Substitutions in a minibinder against a Psychrobacter nuclease-related domain-containing protein

Target sequence: MWLKLEKDVYHRLNNITLPLANGGSTQIDHVIVSRYGIFVIETKNYKGWIFGNEKQRQWTQVIMGRKYKFQNPLRQNYLHIKTLSDLLELEMSYFHSMIAFIGECELKTRDELPEHVLTSGMASYINPSSG

Starting binder sequence: MEEISEEEKKELKKLRKEGIKFVRKVLKKFIDLDEEELEEFLEEYEKLVLKVLEKIIKYNKYSPSSLNIKSIFKTAYALAFLKLIFLLKEERRR

Modelled complex:
Amino acid sequence: MWLKLEKDVYHRLNNITLPLANGGSTQIDHVIVSRYGIFVIETKNYKGWIFGNEKQRQWTQVIMGRKYKFQNPLRQNYLHIKTLSDLLELEMSYFHSMIAFIGECELKTRDELPEHVLTSGMASYINPSSG
Amino acid sequence: MEEISEEEKKELKKLRKEGIKFVRKVLKKFIDLDEEELEEFLEEYEKLVLKVLEKIIKYNKYSPSSLNIKSIFKTAYALAFLKLIFLLKEERRR
């Protein structure tokens, strides 16, 4: 694994595989260390329309007239953060969740979602002084 | 965790040496440390790796995983380094 301390203020780990308490594994897409904390980022490269809110266990993607269900990424990323917090013995408050939709999609339920569910501006969200 | 083969032990020793060499290089670039201070930081890094490794192994014991032993060690070293960098950045902010 390559760890870089580049000019950017962030240290980044990619594609970290963690064991789960229920006997499987999961992969965390990105973990970024900044002066504002540890950002744990789940990316979704989806197209079409996305429907969901914090409380739902599954969200819906509508693309080309078909509906697909997928795990609520906020719940998935919370599990990632809890696992990291336990493994590293760091308080949950040091971790910040981000869900980044990087495909050509529209969040149809934007008003029901927290601001850390993003389709753009991920760098500015992590470090508002980045330019 | 099942019994570790002799081939796996050799590979894990190699991984440890490569990991420590990498961290030493990064620390020298990131912090102006003399050799004694560097060795103290590397000792703390290894303690972090052991703590993380113990927890990952505990997870596998109670909740079997598809991870092999090499992947488990790579993960432990990466996460320990992440914590080390975070703690160093927290200390500098003070």

All structures and binding outcomes described here come from computational prediction, not from measurement.

Step 1. Changing F to L at position 86, in the binder's third helix, is predicted to impair binding severely. The parent's ring lies against target V33, G37, I38, L90 and Y94. Leucine may fill this hydrophobic patch too sparsely in this design, but the variant cannot be placed reliably on the target.

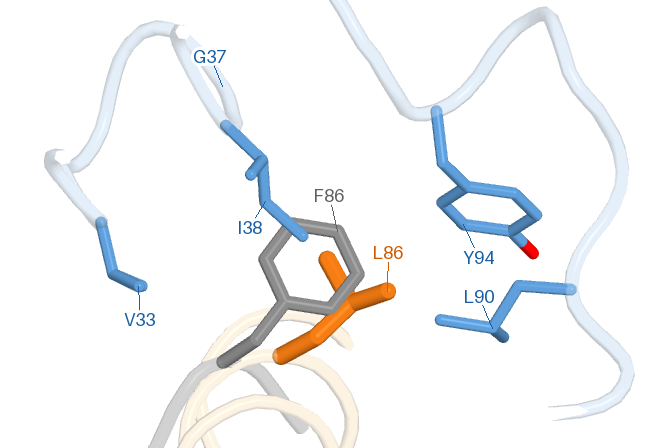
F to L at binder position 86 near target V33, I38, L90 and Y94, with the old side chain gray, the new one orange and target residues blue. Dashes in these pictures mark polar contacts in a single prediction; the text follows the consensus of the predictions, so the two can differ.

Step 2. With F to Y at position 86, the binder is predicted to bind more weakly. Tyrosine keeps the contacts with target V33, G37, I38 and Y94 but loses L90. Its hydroxyl may be awkward to accommodate in such nonpolar surroundings.

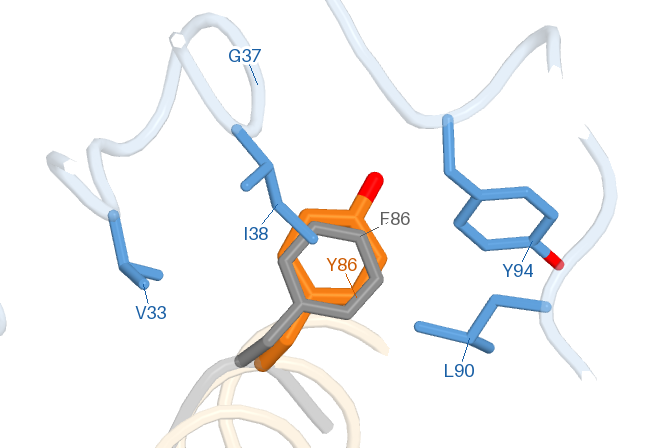
F to Y at binder position 86, with target V33, I38, L90 and Y94.

Step 3. Y to M at position 59, in the second helix, together with F to L at position 86, ranks worse. The parent's Y59 touches target P19 and hydrogen-bonds to target D86, a bond methionine cannot reproduce. The modelled complex is too uncertain to show what either new side chain does.

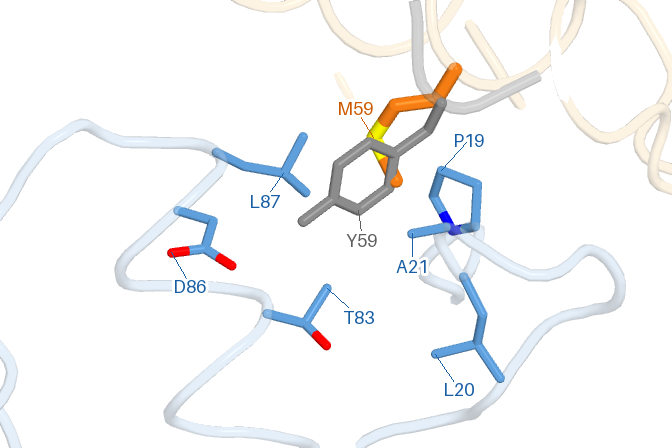
Y to M at binder position 59, with target P19, L20, A21 and D86.

Step 4. K to Y at position 55, in the second helix, is strongly disfavored by the calculation. The lysine forms salt bridges with target D86 and E89, hydrogen-bonds to the D86 backbone and rests against L87. No dependable arrangement emerges for the variant, though a bulky, neutral ring plausibly suits this acidic spot poorly.

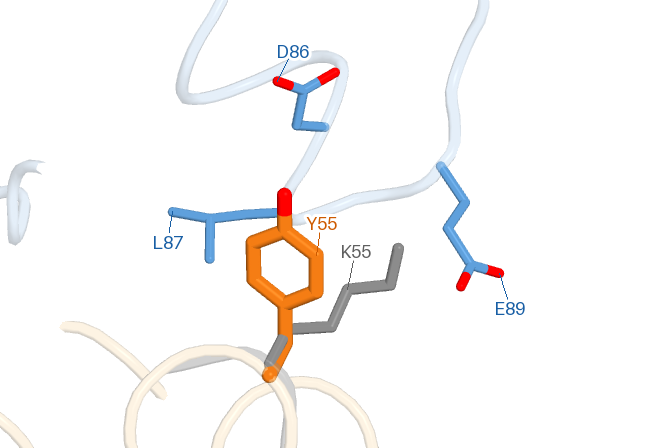
K to Y at binder position 55, with target D86, L87 and E89.

Step 5. F to R at position 81, in the third helix, leaves predicted binding about the same. Phenylalanine leans on target H11, which arginine only grazes. New contacts elsewhere may compensate: binder I31 meets target L5, binder K89 meets target V33, and binder K51 pairs with target E89. The parent is retained.

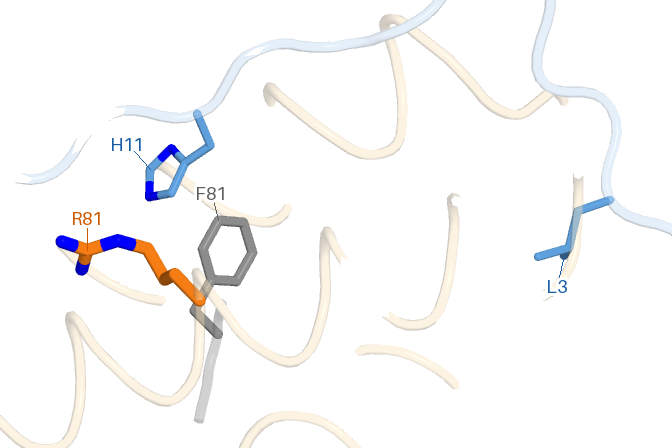
F to R at binder position 81, with target L3 and H11.

Step 6. I to Y at position 56, in the second helix, is computed to be unfavorable. Isoleucine sits against target P19. The larger ring may crowd that contact, although the variant's placement is too unclear to confirm this.

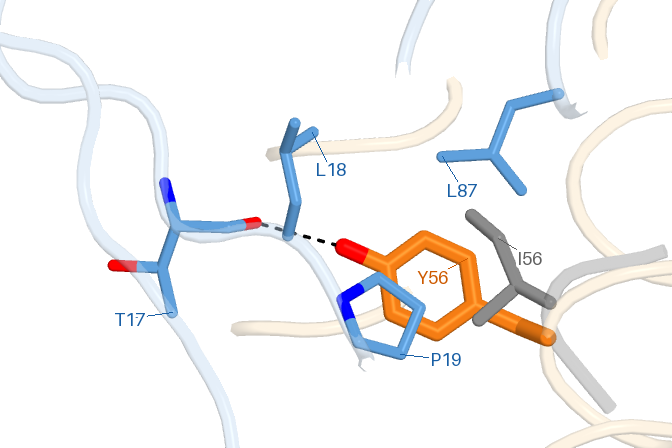
I to Y at binder position 56, with target T17, L18, P19 and L87.

Step 7. K to I at position 89, in the third helix, is predicted to improve binding. Lysine has no lasting contact here, whereas isoleucine settles against target V9, V33, S34 and R35, and binder F22 also reaches target M1. The branched, nonpolar side chain probably extends the hydrophobic contact around target V33. This design becomes the parent.

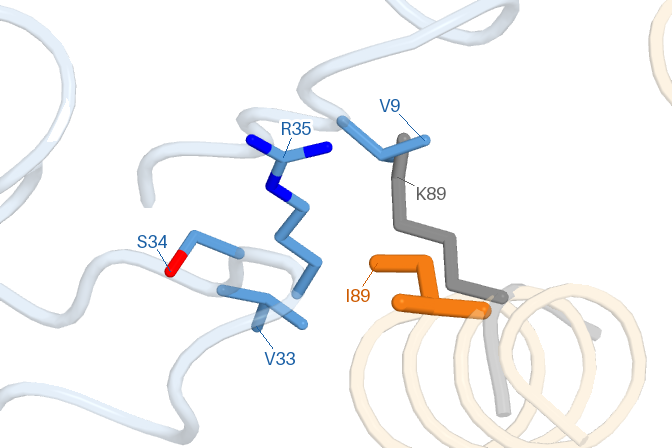
K to I at binder position 89, with target V9, V33, S34 and R35.

Step 8. R to K at position 92, near the end of the third helix, ranks level with the parent and is not kept. Neither side chain engages the target consistently, and the charge is conserved. Binder F22 loses target M1 at no evident cost.

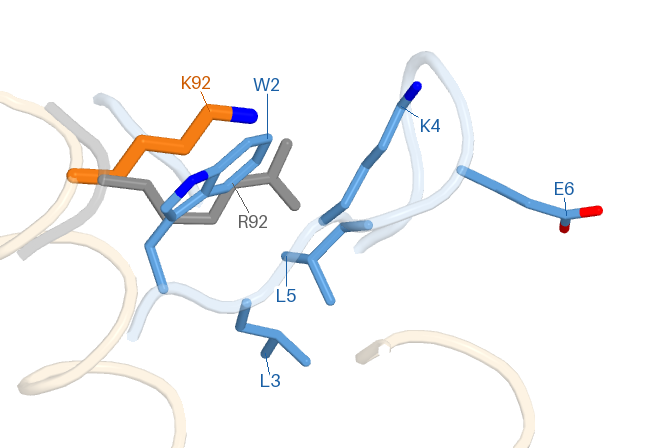
R to K at binder position 92, with target W2 through E6.

Step 9. After L to I at position 82, in the third helix, the design is predicted to bind more tightly. Isoleucine keeps target L13, V31, V33 and I38 and adds L88, suggesting that branching nearer the backbone fits this hydrophobic pocket better. Other contacts shift too: binder F30 moves from target L5 to H11, binder F81 replaces A78 against target L13, and binder L79 gains target L87. The substitution is carried forward.

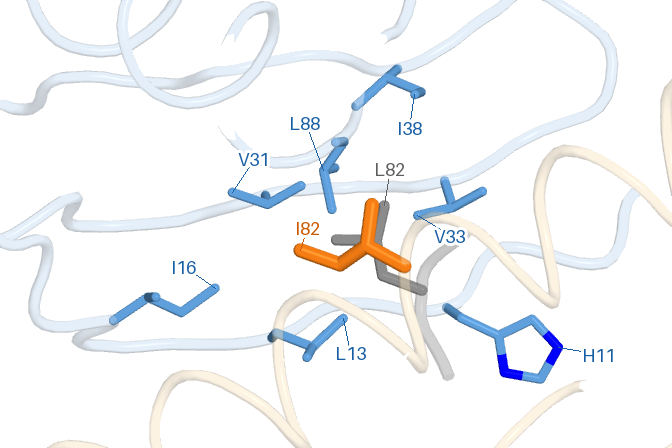
L to I at binder position 82, with target L13, V31, V33, I38 and L88.

Step 10. Combining F to T at position 30, in the first helix, with K to F at position 55 is predicted to impair binding. Residue 30 trades target H11 for L5. Residue 55 keeps target L87 but loses its polar links to D86 and E89. That loss echoes step 4, but either substitution could be responsible.

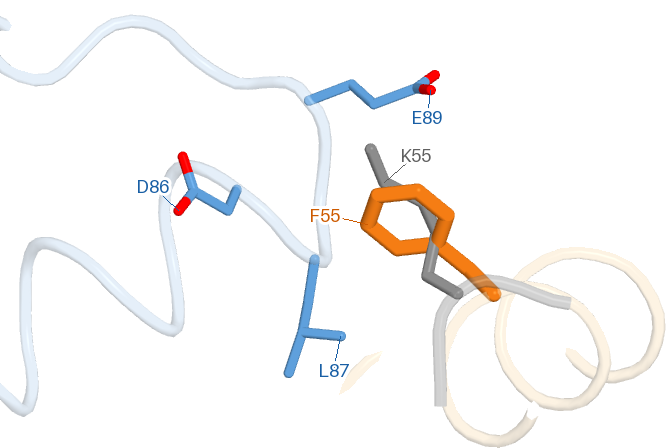
K to F at binder position 55, with target D86, L87 and E89.

Step 11. Y to M at position 59 with S to A at position 63, in the loop after the second helix, is favored by the calculation. Methionine stays against target P19, L20 and A21 while giving up L87 and the hydrogen bond to D86. Alanine rests on target N22, where serine only brushed G23 and G24, and binder N60 gains a hydrogen bond to the backbone of target L20. The smaller side chains may let this region nestle against the target's loop, though their contributions cannot be separated. Both enter the parent.

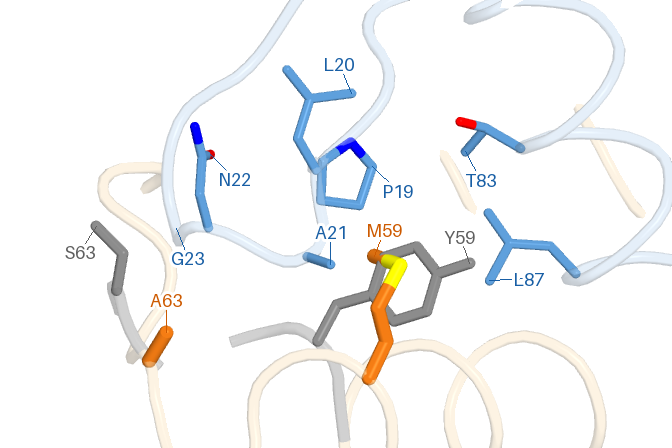
Y to M at binder position 59 and S to A at position 63, with target P19 through G23.

Step 12. S to Q at position 65 plus L to F at position 67, both in that binder loop, ranks worse. Residue 65 still only skims target G23, and phenylalanine adds target L18 to leucine's T17, P19 and S25. However, the hydrogen bond from binder N60 to target L20 disappears, so the added bulk may displace the loop.

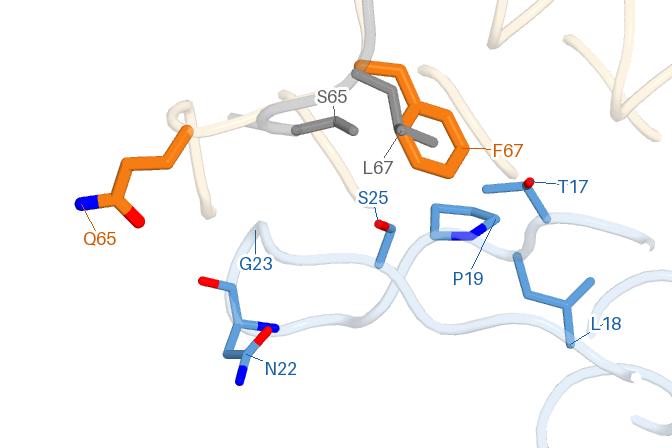
S to Q at binder position 65 and L to F at position 67, with target T17, L18, P19, G23 and S25.

Step 13. F to L at position 86, applied to the current parent, is computed to be roughly neutral and is not adopted. Leucine holds target L90 and Y94 but lets go of V33 and I38, and binder K51 loses its salt bridge to target E89. The contrast with step 1 suggests that the substitutions acquired since, perhaps I82 and I89 beside target V33, make the ring less necessary.

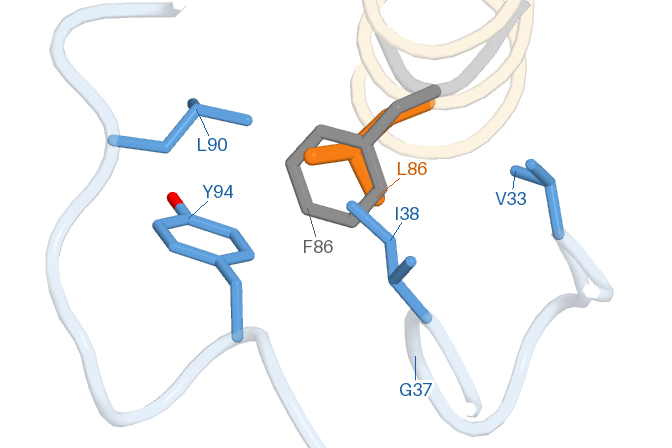
F to L at binder position 86, with target V33, G37, I38, L90 and Y94.

Step 14. K to H at position 55 makes no clear difference to predicted binding. Histidine keeps target L87 and E89, with a hydrogen bond to E89 replacing the salt bridge, while binder K51 loses its own bridge to E89. A compact polar side chain apparently suffices here, but the parent keeps its lysine.

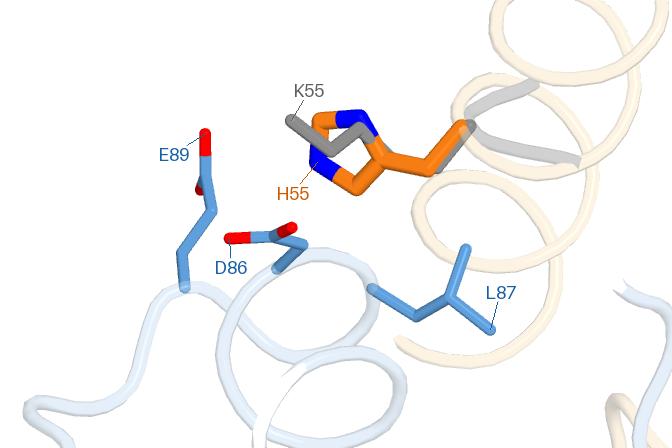
K to H at binder position 55, with target D86, L87 and E89.

Step 15. With K to R at position 55, the design ranks about the same, so the parent stands. Arginine reproduces lysine's contact with target L87 and its salt bridge to E89, as expected of another long, positive side chain. The bridge from binder K51 again drops out without apparent penalty.

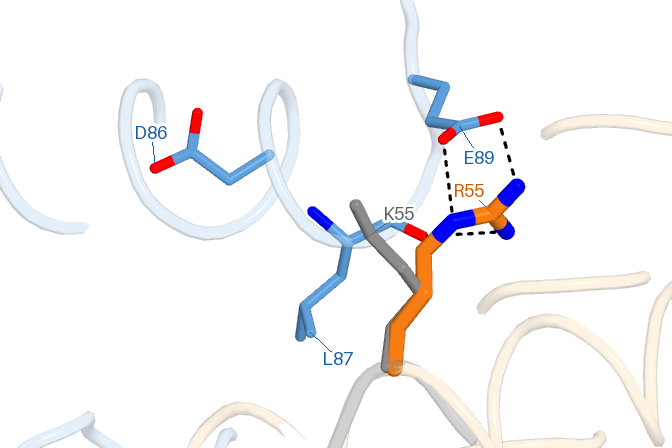
K to R at binder position 55, with target D86, L87 and E89.

Step 16. L to Q at position 67 with I to V at position 89 is predicted to bind much more weakly. Polar glutamine leaves target T17, P19 and S25, and the shorter valine retains R35 but not V33 or S34. Binder K51, N60 and A63 also lose contacts. Reduced nonpolar packing at either site, or both, could explain the drop.

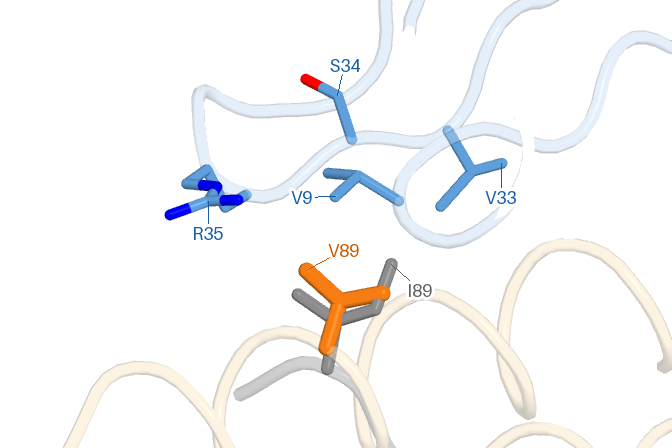
I to V at binder position 89, with target V9, V33, S34 and R35.

Step 17. S to R at position 65 is disfavored by the calculation. Serine lightly touches target P19 and G23, and arginine only G23. Meanwhile binder I56, N60 and A63 lose target L87, L20 and N22, respectively. As in step 12, a larger residue here may unsettle its neighbors.

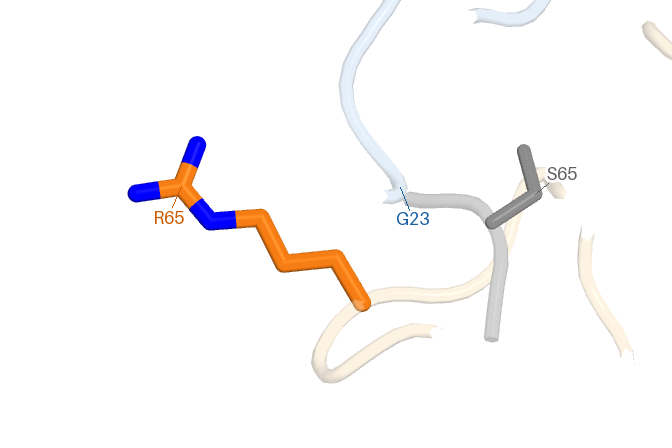
S to R at binder position 65 near target G23, with the old binder superimposed on the new pose.

Step 18. L to V at position 79, in the third helix, is computed to be unfavorable. Valine still meets target L84, L87 and L88 but not L18, and binder I56 loses target L87. Leucine's extra length seems necessary to span this cluster of target leucines.

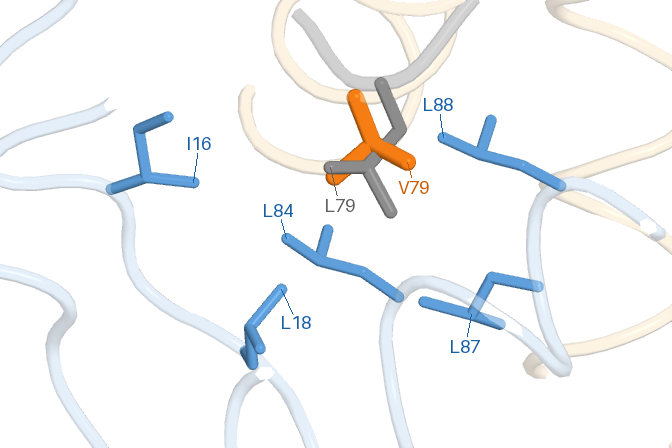
L to V at binder position 79, with target L18, L84, L87 and L88.

Step 19. L to M at position 67 with K to Q at position 83, in the third helix, ranks worse. Methionine preserves leucine's contacts, and binder P64 gains a backbone hydrogen bond with target G24. Glutamine keeps the hydrogen bond to the backbone of target L88 but loses lysine's packing against L88 and L90. Binder K51, K55 and I56 also shed contacts with target E89 or L87. These losses may matter, but neither substitution is isolated.

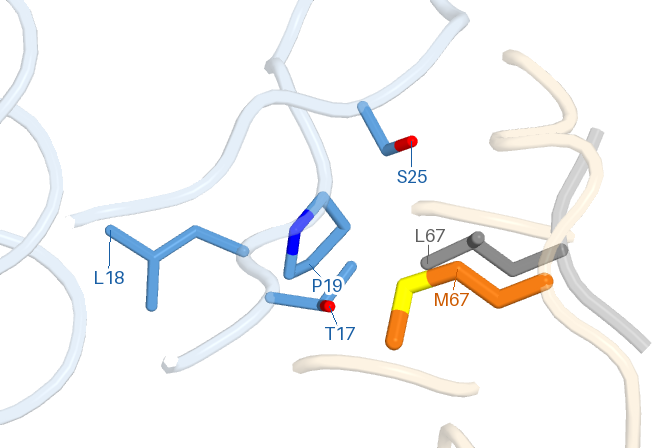
L to M at binder position 67, with target T17, L18, P19 and S25.

The best design is the one from step 11, carrying Y to M at position 59, S to A at position 63, L to I at position 82 and K to I at position 89. It ranks far better than the start, and its interface is predicted with confidence.

Final binder sequence: MEEISEEEKKELKKLRKEGIKFVRKVLKKFIDLDEEELEEFLEEYEKLVLKVLEKIIKMNKYAPSSLNIKSIFKTAYALAFIKLIFLLIEERRR

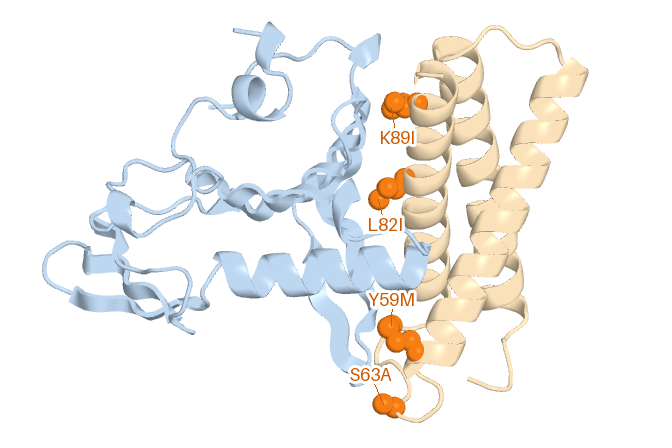
The final complex, with the target pale blue, the binder pale orange and side chains that differ from the start as orange spheres.

Against this target, the predictions favor a well-fitted hydrophobic face on the binder's third helix. That means leucine at 79 for the target's leucine cluster, isoleucine at 82 for the pocket around target V31, V33 and I38, and isoleucine at 89 beside target V33. Phenylalanine is the safest choice at 86, with leucine tolerated only in the improved design. Binder T75 and K83 add hydrogen bonds to the target backbone.

Near target E89, binder position 55 favors a side chain that is positive or can donate a hydrogen bond without much bulk: lysine, arginine or histidine. Along target T17 to S25, the favored binder combination is I56, M59, A63, S65 and L67, supported by hydrogen bonds from N60 and S66 to the target backbone. The calculations argue against tyrosine at 55, 56 or 86, arginine at 65 and valine at 79. Replacing F30, L67, K83 or I89 also calls for caution, though the evidence there comes only from paired substitutions.